Target, spore coat protein Z from Psychrobacillus insolitus (possibly a single domain of it): MNAMKNSICEALHELKIFQDILTDYPNKYFGNLLSKIIDINTIPFSLITMSGGHMSQFDMEEDFETSYFRIESVDRTKGHVVISLLRPLDLEGNITNSRGHLFRLEKTDKIKTIDVSLISAVQPLTIELLKRNIIIEPKW

Starting design, a 63-residue minibinder: DKLTLEEAKEAAKELAERYSEKNGSEIISFEYLESKKGILPVFIFFKDKNGEIDYLIAAYPLQ

Structure prediction before any mutation:
């Protein structure tokens, strides 16, 4: 694995560690209460291609495209990152690939493996995008 | 594949320009963090089309 590929793998590994802290941080007074209060075990992120654009992945089963991911694992030896797809939704609950219309992200069980050599940068996003869907009520 | 500090800074600038062009974002600043294990983390900050702050994290192998 070349030095450039190794560098991105380390950044993704650090992101995975940080994500795990959010879900599994014990402390003297609260245990894991903080993770229950925020109900978040995901740091959403995008990946930047070598051309400077956002990397997209397509899910054939649900027929949607997304540039928003959750990190699942990093294989530092092979230089692969395993991600899950996040469904990007606008205010009306429709799929949107416009960053200006993005209201919330929804977790899915759709998994992809990406060769780290295709990645020039990592773009972590706000966890608020996942919190906007904590209580789902029909608006009508 | 390892870069001098100057080469890494130039790579980060080129990435920021590509991202800015593709996304219509304005480049604000670069933060070069302390290198660890021969890796330089670089935060690149942008103002997006809505005026909100956005950023990227790049990582470069140093000599």
């Amino acid at each position: 694995m070349n030095a450039m590929k190794n560098s991105i793998c380390e950044a993704l590994h650090e992101l995975k560690i940080f994500q795990d802290i959010l879900t599994d941080y014990p402390n003297k007074y609260f245990g894991n209460l903080l993770s229950k209060i925020i109900d978040i075990n995901t740091i959403p992120f995008s990946l930047i291609t070598m051309s400077g654009g956002h990397m997209s992945q397509f899910d054939m089963e649900e027929d949607f495209e997304t540039s928003y991911f959750r990190i699942e694992s990093v294989d530092r030896t092979k230089g692969h990152v395993v991600i899950s797809l996040l469904r990007p939704l606008d205010l009306e609950g429709n799929i949107t690939n416009s960053r200006g219309h993005l209201f919330r992200l929804e977790k899915t069980d759709k998994i992809k493996t990406i060769d780290v050599s295709l990645i020039s940068a990592v773009q972590p996003l706000t966890i608020e995008l996942l919190k906007r869907n904590i209580i789902i009520e029909p608006k009508w | 594949d390892k870069l001098t500090l100057e080469e890494a800074k130039e790579a980060a600038k080129e990435l920021a320009e590509r991202y800015s062009e593709k996304n219509g974002s304005e480049i604000i600043s670069f933060e070069y963090l302390e290198s660890k294990k021969g890796i330089l983390p670089v935060f690149i900050f942008f103002k997006d089309k809505n005026g909100e702050i956005d950023y990227l994290i790049a990582a470069y192998p140093l000599q």

The site combines the target's N-terminal helix, strand residues Ile48 and Ser120 to Pro124, and the loop from Met50 to His54. The binder lays its first helix against that loop, while its third strand pairs with the target's Val122 through the backbone of Ile57 and continues to the N-terminal helix. All structures and binding outcomes here are computed predictions, with no affinity measurements behind them.

## Step 1: F43Y

Phe43, in the binder's second strand, has no steady contact with the target. With tyrosine there, the predicted effect is large and positive, and F43Y enters the running best. Tyr43 makes no steady contact either, so the interface doesn't explain the gain. The hydroxyl may help the binder's own fold.

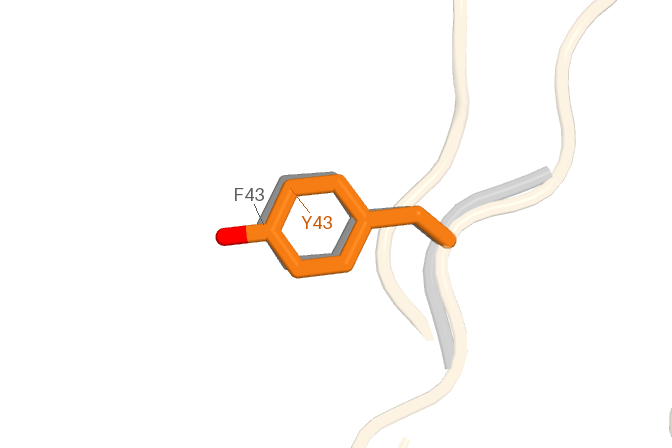
F43Y, with no target residue near enough to draw; close-ups show the old side chain in gray, the new in orange and target residues in blue. Here and below, any dashes link polar atoms that lie close in one sampled model; the discussion ignores those that don't recur across predictions.

## Step 2: K36P

The binder's loop residue Lys36 forms a salt bridge with the target's Glu14. The proline variant is expected to be a weaker binder and is dropped. The bridge disappears, as does a hydrogen bond from the binder's Asp1 to the target's Ala3 backbone. Lost charge pairing or a stiffer loop could be responsible.

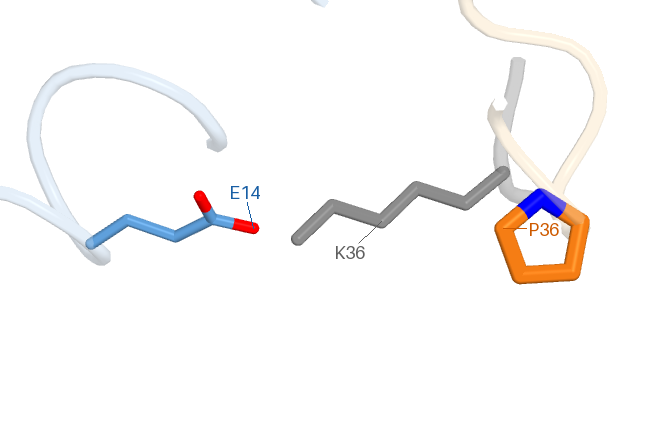
K36P beside the target's Glu14.

## Step 3: D54E

Asp54, in the binder's third strand, hydrogen-bonds to the target's Gln123 in the starting design but only grazes it in the running best. Glutamate has a positive predicted effect and is carried forward. Glu54 also just brushes Gln123, leaving the gain unexplained by contacts. Its better strand propensity may contribute.

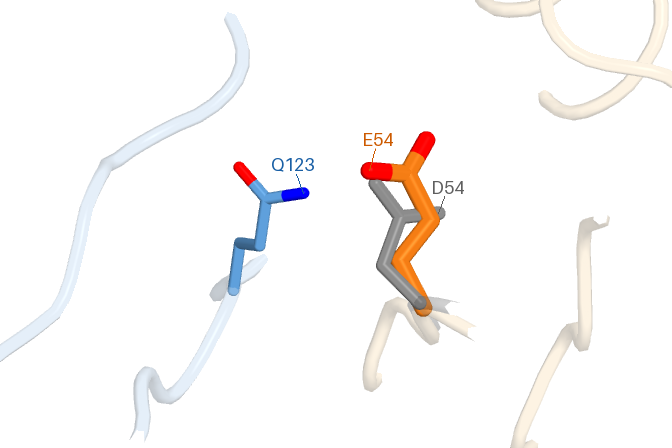
D54E near the target's Gln123.

## Step 4: L56R

Leu56, on the same strand, packs against the target's Ile48, Ala121 and Gln123. With arginine, the design is expected to be a much weaker binder, so leucine stays. No reliable bound pose emerges, probably because this largely nonpolar patch cannot compensate for burying a charge.

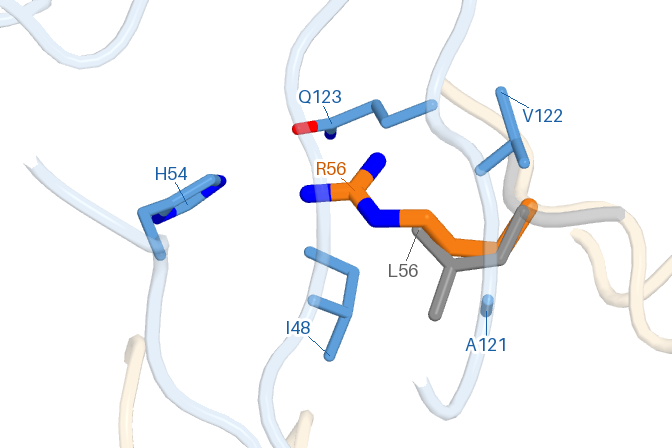
L56R overlaid on the earlier pose, with the target's Ile48, Ala121 and Gln123.

## Step 5: D1S

The binder's first residue, Asp1, lightly touches the target's Ala3 and Met4. The predicted effect of serine is neutral, and the running best stands. Ser1 skims only Ala3, suggesting that this chain end contributes little.

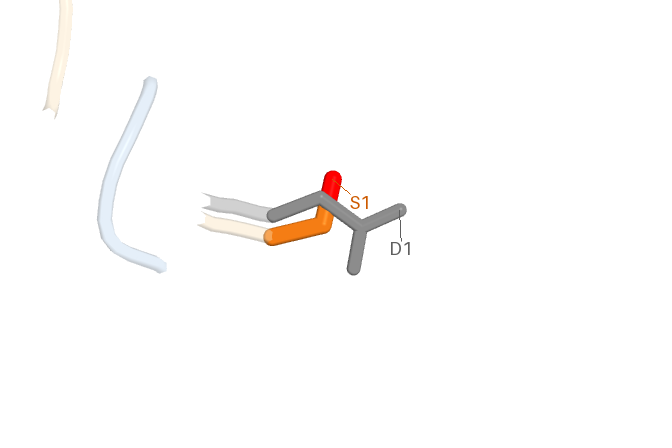
D1S, with no target residue near enough to draw.

## Step 6: R18Q

From the binder's helix, Arg18 hydrogen-bonds to the backbone of the target's Met50 and rests on Ser51. Glutamine leaves predicted binding about the same and is not adopted. Gln18 keeps the Ser51 contact without the hydrogen bond, which may be worth little where water competes for it.

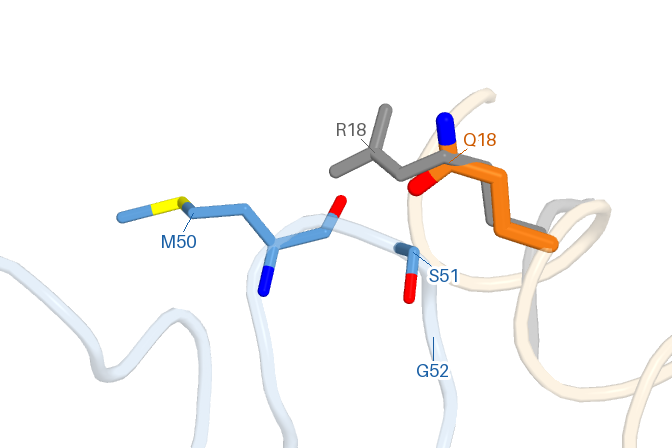
R18Q with the target's Met50, Ser51 and Gly52.

## Step 7: L15S

Leu15, a helical turn earlier, lies against the target's Ser120. The predicted effect of serine is negative, and leucine is retained. Ser15 hardly reaches Ser120. A small polar group likely covers less surface and supports the helix less well.

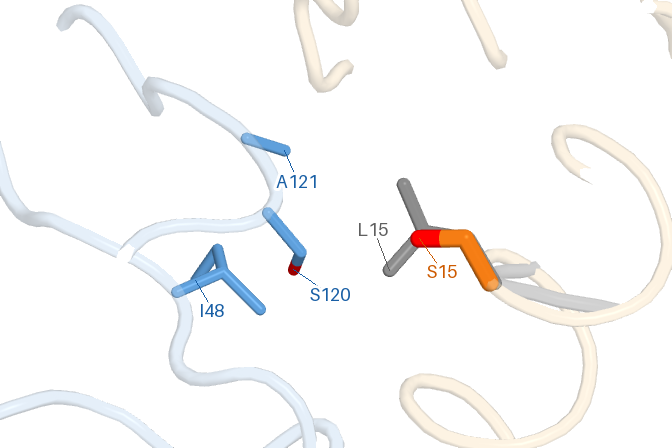
L15S with the target's Ile48, Ser120 and Ala121.

## Step 8: A59L

Ala59, in the binder's third strand, sits on Ser7 of the target's helix. Leucine is expected to make a weaker binder and is rejected. It extends the packing to the target's Ile8 and Ala11, but the binder's Ile39 loses contact with the target's Glu10. The long side chain may push the neighboring surfaces apart.

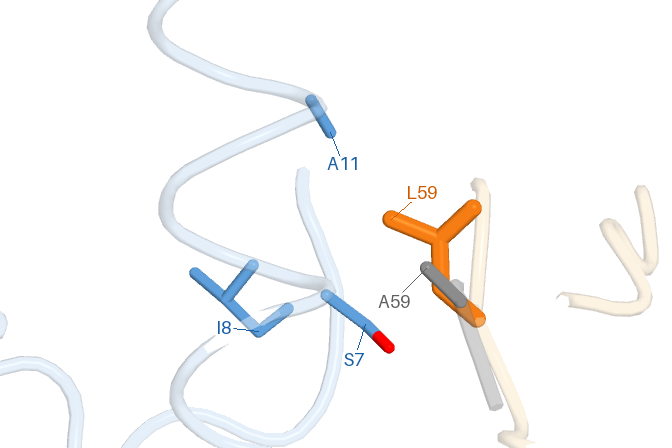
A59L against the target's Ser7, Ile8 and Ala11.

## Step 9: L56M

Methionine now replaces Leu56 over the target's Ile48, Ala121 and Gln123. Predicted binding is essentially unchanged, so the running best keeps leucine. Met56 touches the same residues, and the binder's Lys22 gains a hydrogen bond to the target's Ser51. Another nonpolar side chain of similar size apparently serves equally well.

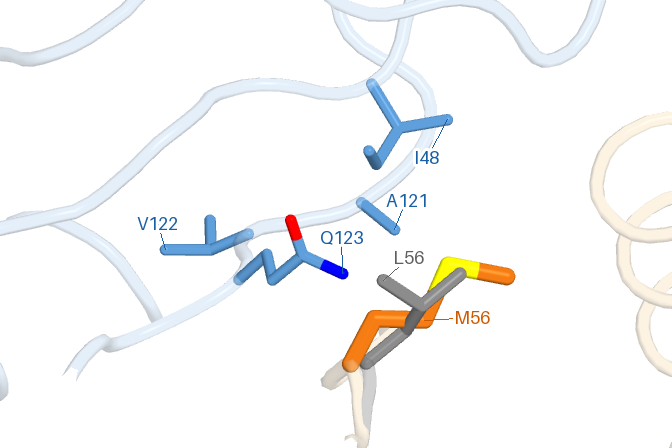
L56M with the target's Ile48, Ala121 and Gln123.

## Step 10: E54F

Glu54 makes only glancing contact with the target's Gln123. For phenylalanine the predicted effect is negative, and glutamate remains. The ring does pack against Gln123, but the binder's Tyr19 trades its hydrogen bond to that residue for one to the target's His54, and the binder's Lys22 leaves the target's Gly52. The added bulk seems to disturb a better arrangement nearby.

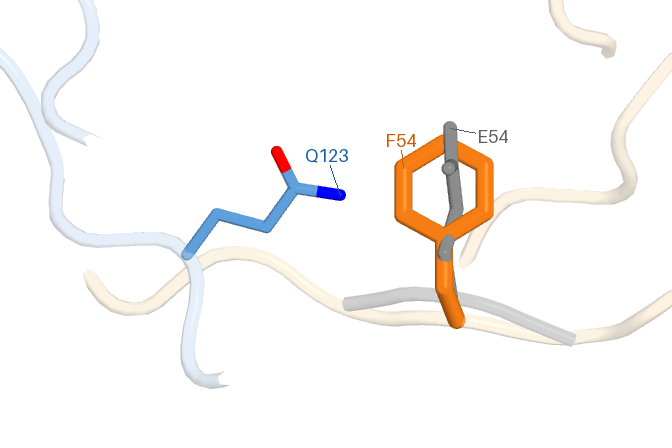
E54F beside the target's Gln123.

## Step 11: L56K

Lysine takes Leu56's place on the patch formed by the target's Ile48, Ala121 and Gln123. A strongly negative predicted effect rules it out. As with arginine, the complex cannot be modelled with confidence. Since the similarly flexible methionine is tolerated, the positive charge is the likely problem.

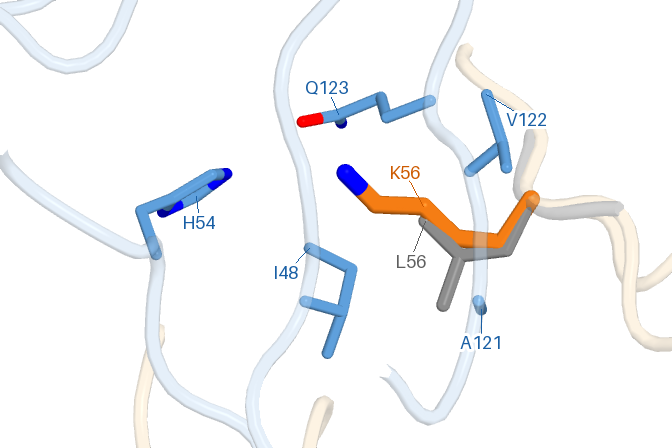
L56K overlaid on the earlier pose, with the target's Ile48, Ala121 and Gln123.

## Step 12: Y19R

Tyr19, in the binder's helix, packs against the target's Ile48 and His54 and hydrogen-bonds to Gln123. The arginine variant is expected to be a far weaker binder and is discarded. It finds no dependable pose. Arginine can donate hydrogen bonds, but presumably cannot reproduce the ring's fit and brings charge close to Ile48.

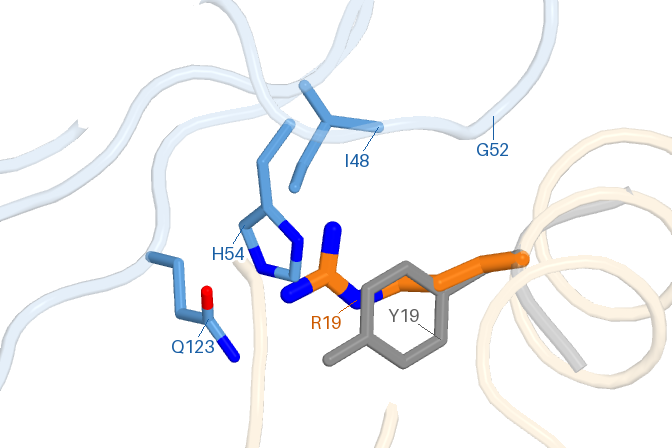
Y19R overlaid on the earlier pose, with the target's Ile48, His54 and Gln123.

## Step 13: S25A

Ser25 lies in a binder loop without lasting target contact. Alanine makes no appreciable predicted difference and is not kept. It too stays clear of the target, so the hydroxyl appears dispensable.

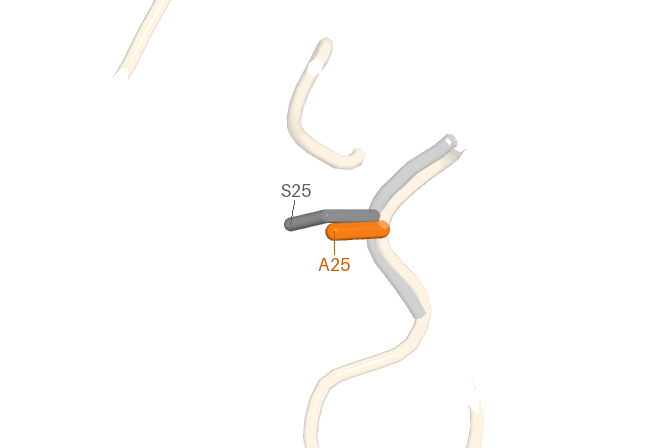
S25A, with no target residue near enough to draw.

## Step 14: Y60Q

Late in the binder's third strand, Tyr60 packs against the target's Met4. The predicted effect of glutamine is strongly negative, so tyrosine stays. Gln60 merely brushes the target's Ser7, and the binder's Pro61 also loses Met4. The aromatic ring probably holds this end of the interface together by covering the methionine.

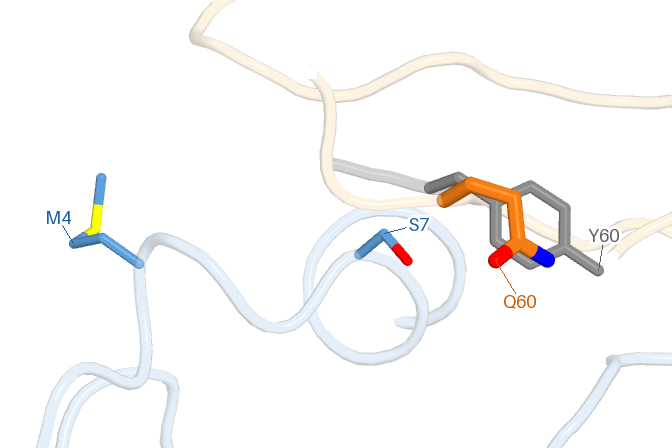
Y60Q with the target's Met4 and Ser7.

## Step 15: A59P

Ala59, resting on the target's Ser7, becomes proline. This design is expected to be a stronger binder and becomes the running best. Pro59 packs against the target's Ser7, Ile8 and Ala11 and makes a backbone hydrogen bond to Ser7. Leucine reaches the same residues, so the advantage likely comes from a compact ring that fixes the backbone without displacing the binder's Ile39.

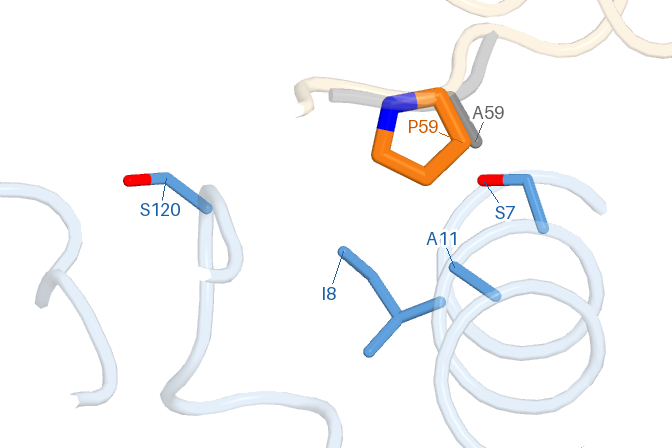
A59P with the target's Ser7, Ile8, Ala11 and Ser120.

## Step 16: Y55L

The binder's Tyr55 lies against the target's Pro124. With leucine, predicted binding holds level, and the running best is unchanged. Leu55 preserves the contact, suggesting that nonpolar bulk is sufficient here.

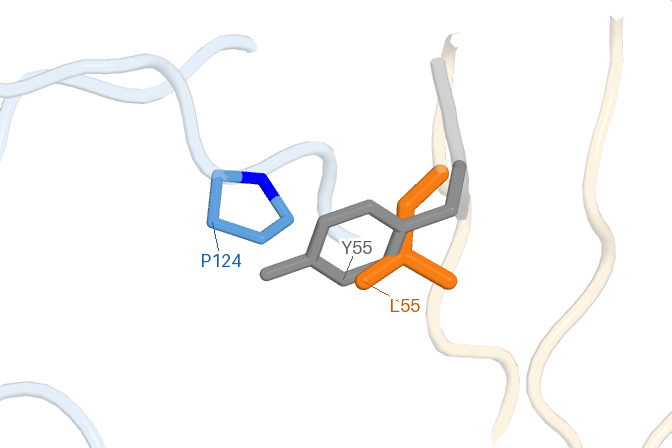
Y55L beside the target's Pro124.

## Step 17: Y19L

Leucine replaces Tyr19, which touches the target's Ile48 and His54 and hydrogen-bonds to Gln123. The variant is expected to be a much weaker binder and is set aside. Leu19 contacts the target's Ile48 and Gly52 but loses His54 and Gln123. The binder's Arg18 and Lys22 come off the target's Ser51, and Lys22 off Gly52 too, despite a new backbone hydrogen bond from the binder's Tyr55 to the target's Gln123. Together with the arginine result, this suggests that tyrosine's shape and hydroxyl help seat the helix.

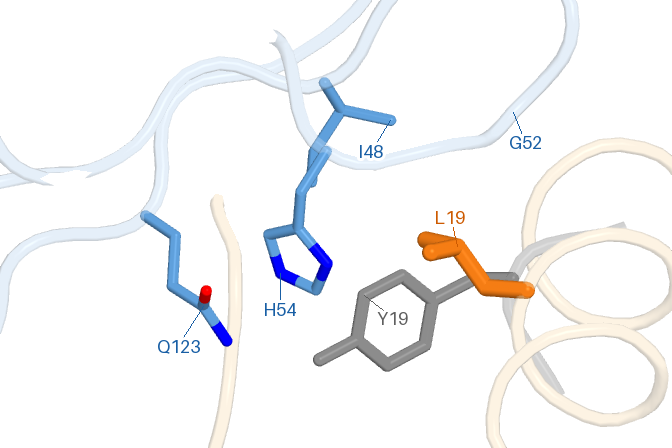
Y19L with the target's Ile48, Gly52, His54 and Gln123.

## The resulting design

The best design overall carries F43Y, D54E and A59P. It has a confidently modelled interface and is expected to be a much stronger binder than the starting design.

Final sequence: DKLTLEEAKEAAKELAERYSEKNGSEIISFEYLESKKGILPVYIFFKDKNGEIEYLIAPYPLQ

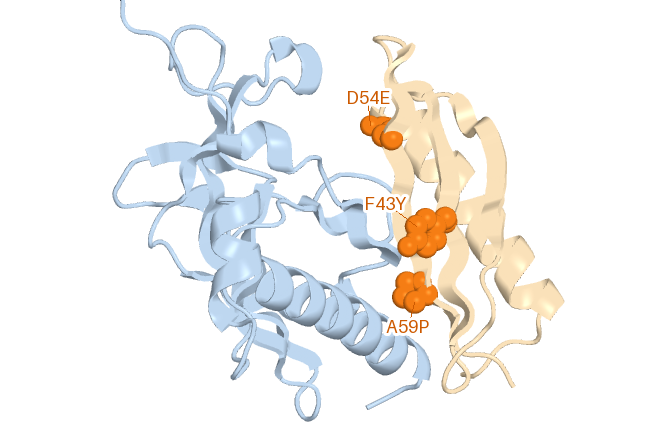
The final complex, with the target in pale blue, the binder in pale orange and side chains that differ from the start as orange spheres.

## What this target wants

The predictions favor a binder strand paired with the target's Val122 and supported by well-fitted side chains. Binder position 56 needs a nonpolar residue, leucine or methionine, over the target's Ile48 and Ala121. Tyrosine is preferred at 19, spanning the target's Ile48, His54 and Gln123, and at 60, covering its Met4. Compact proline suits 59 against the target's helix, leucine suits 15 against its Ser120, and Lys36 is worth keeping opposite its Glu14.

Tyr43 and Glu54 in the binder are also favored, though direct contacts explain neither. Positions 1, 18, 25 and 55 tolerate the substitutions tried. The predictions argue against positive charge at 56, arginine or leucine at 19, glutamine at 60, serine at 15 and proline at 36. They also disfavor leucine at 59 and phenylalanine at 54, where extra packing comes at the expense of neighboring contacts.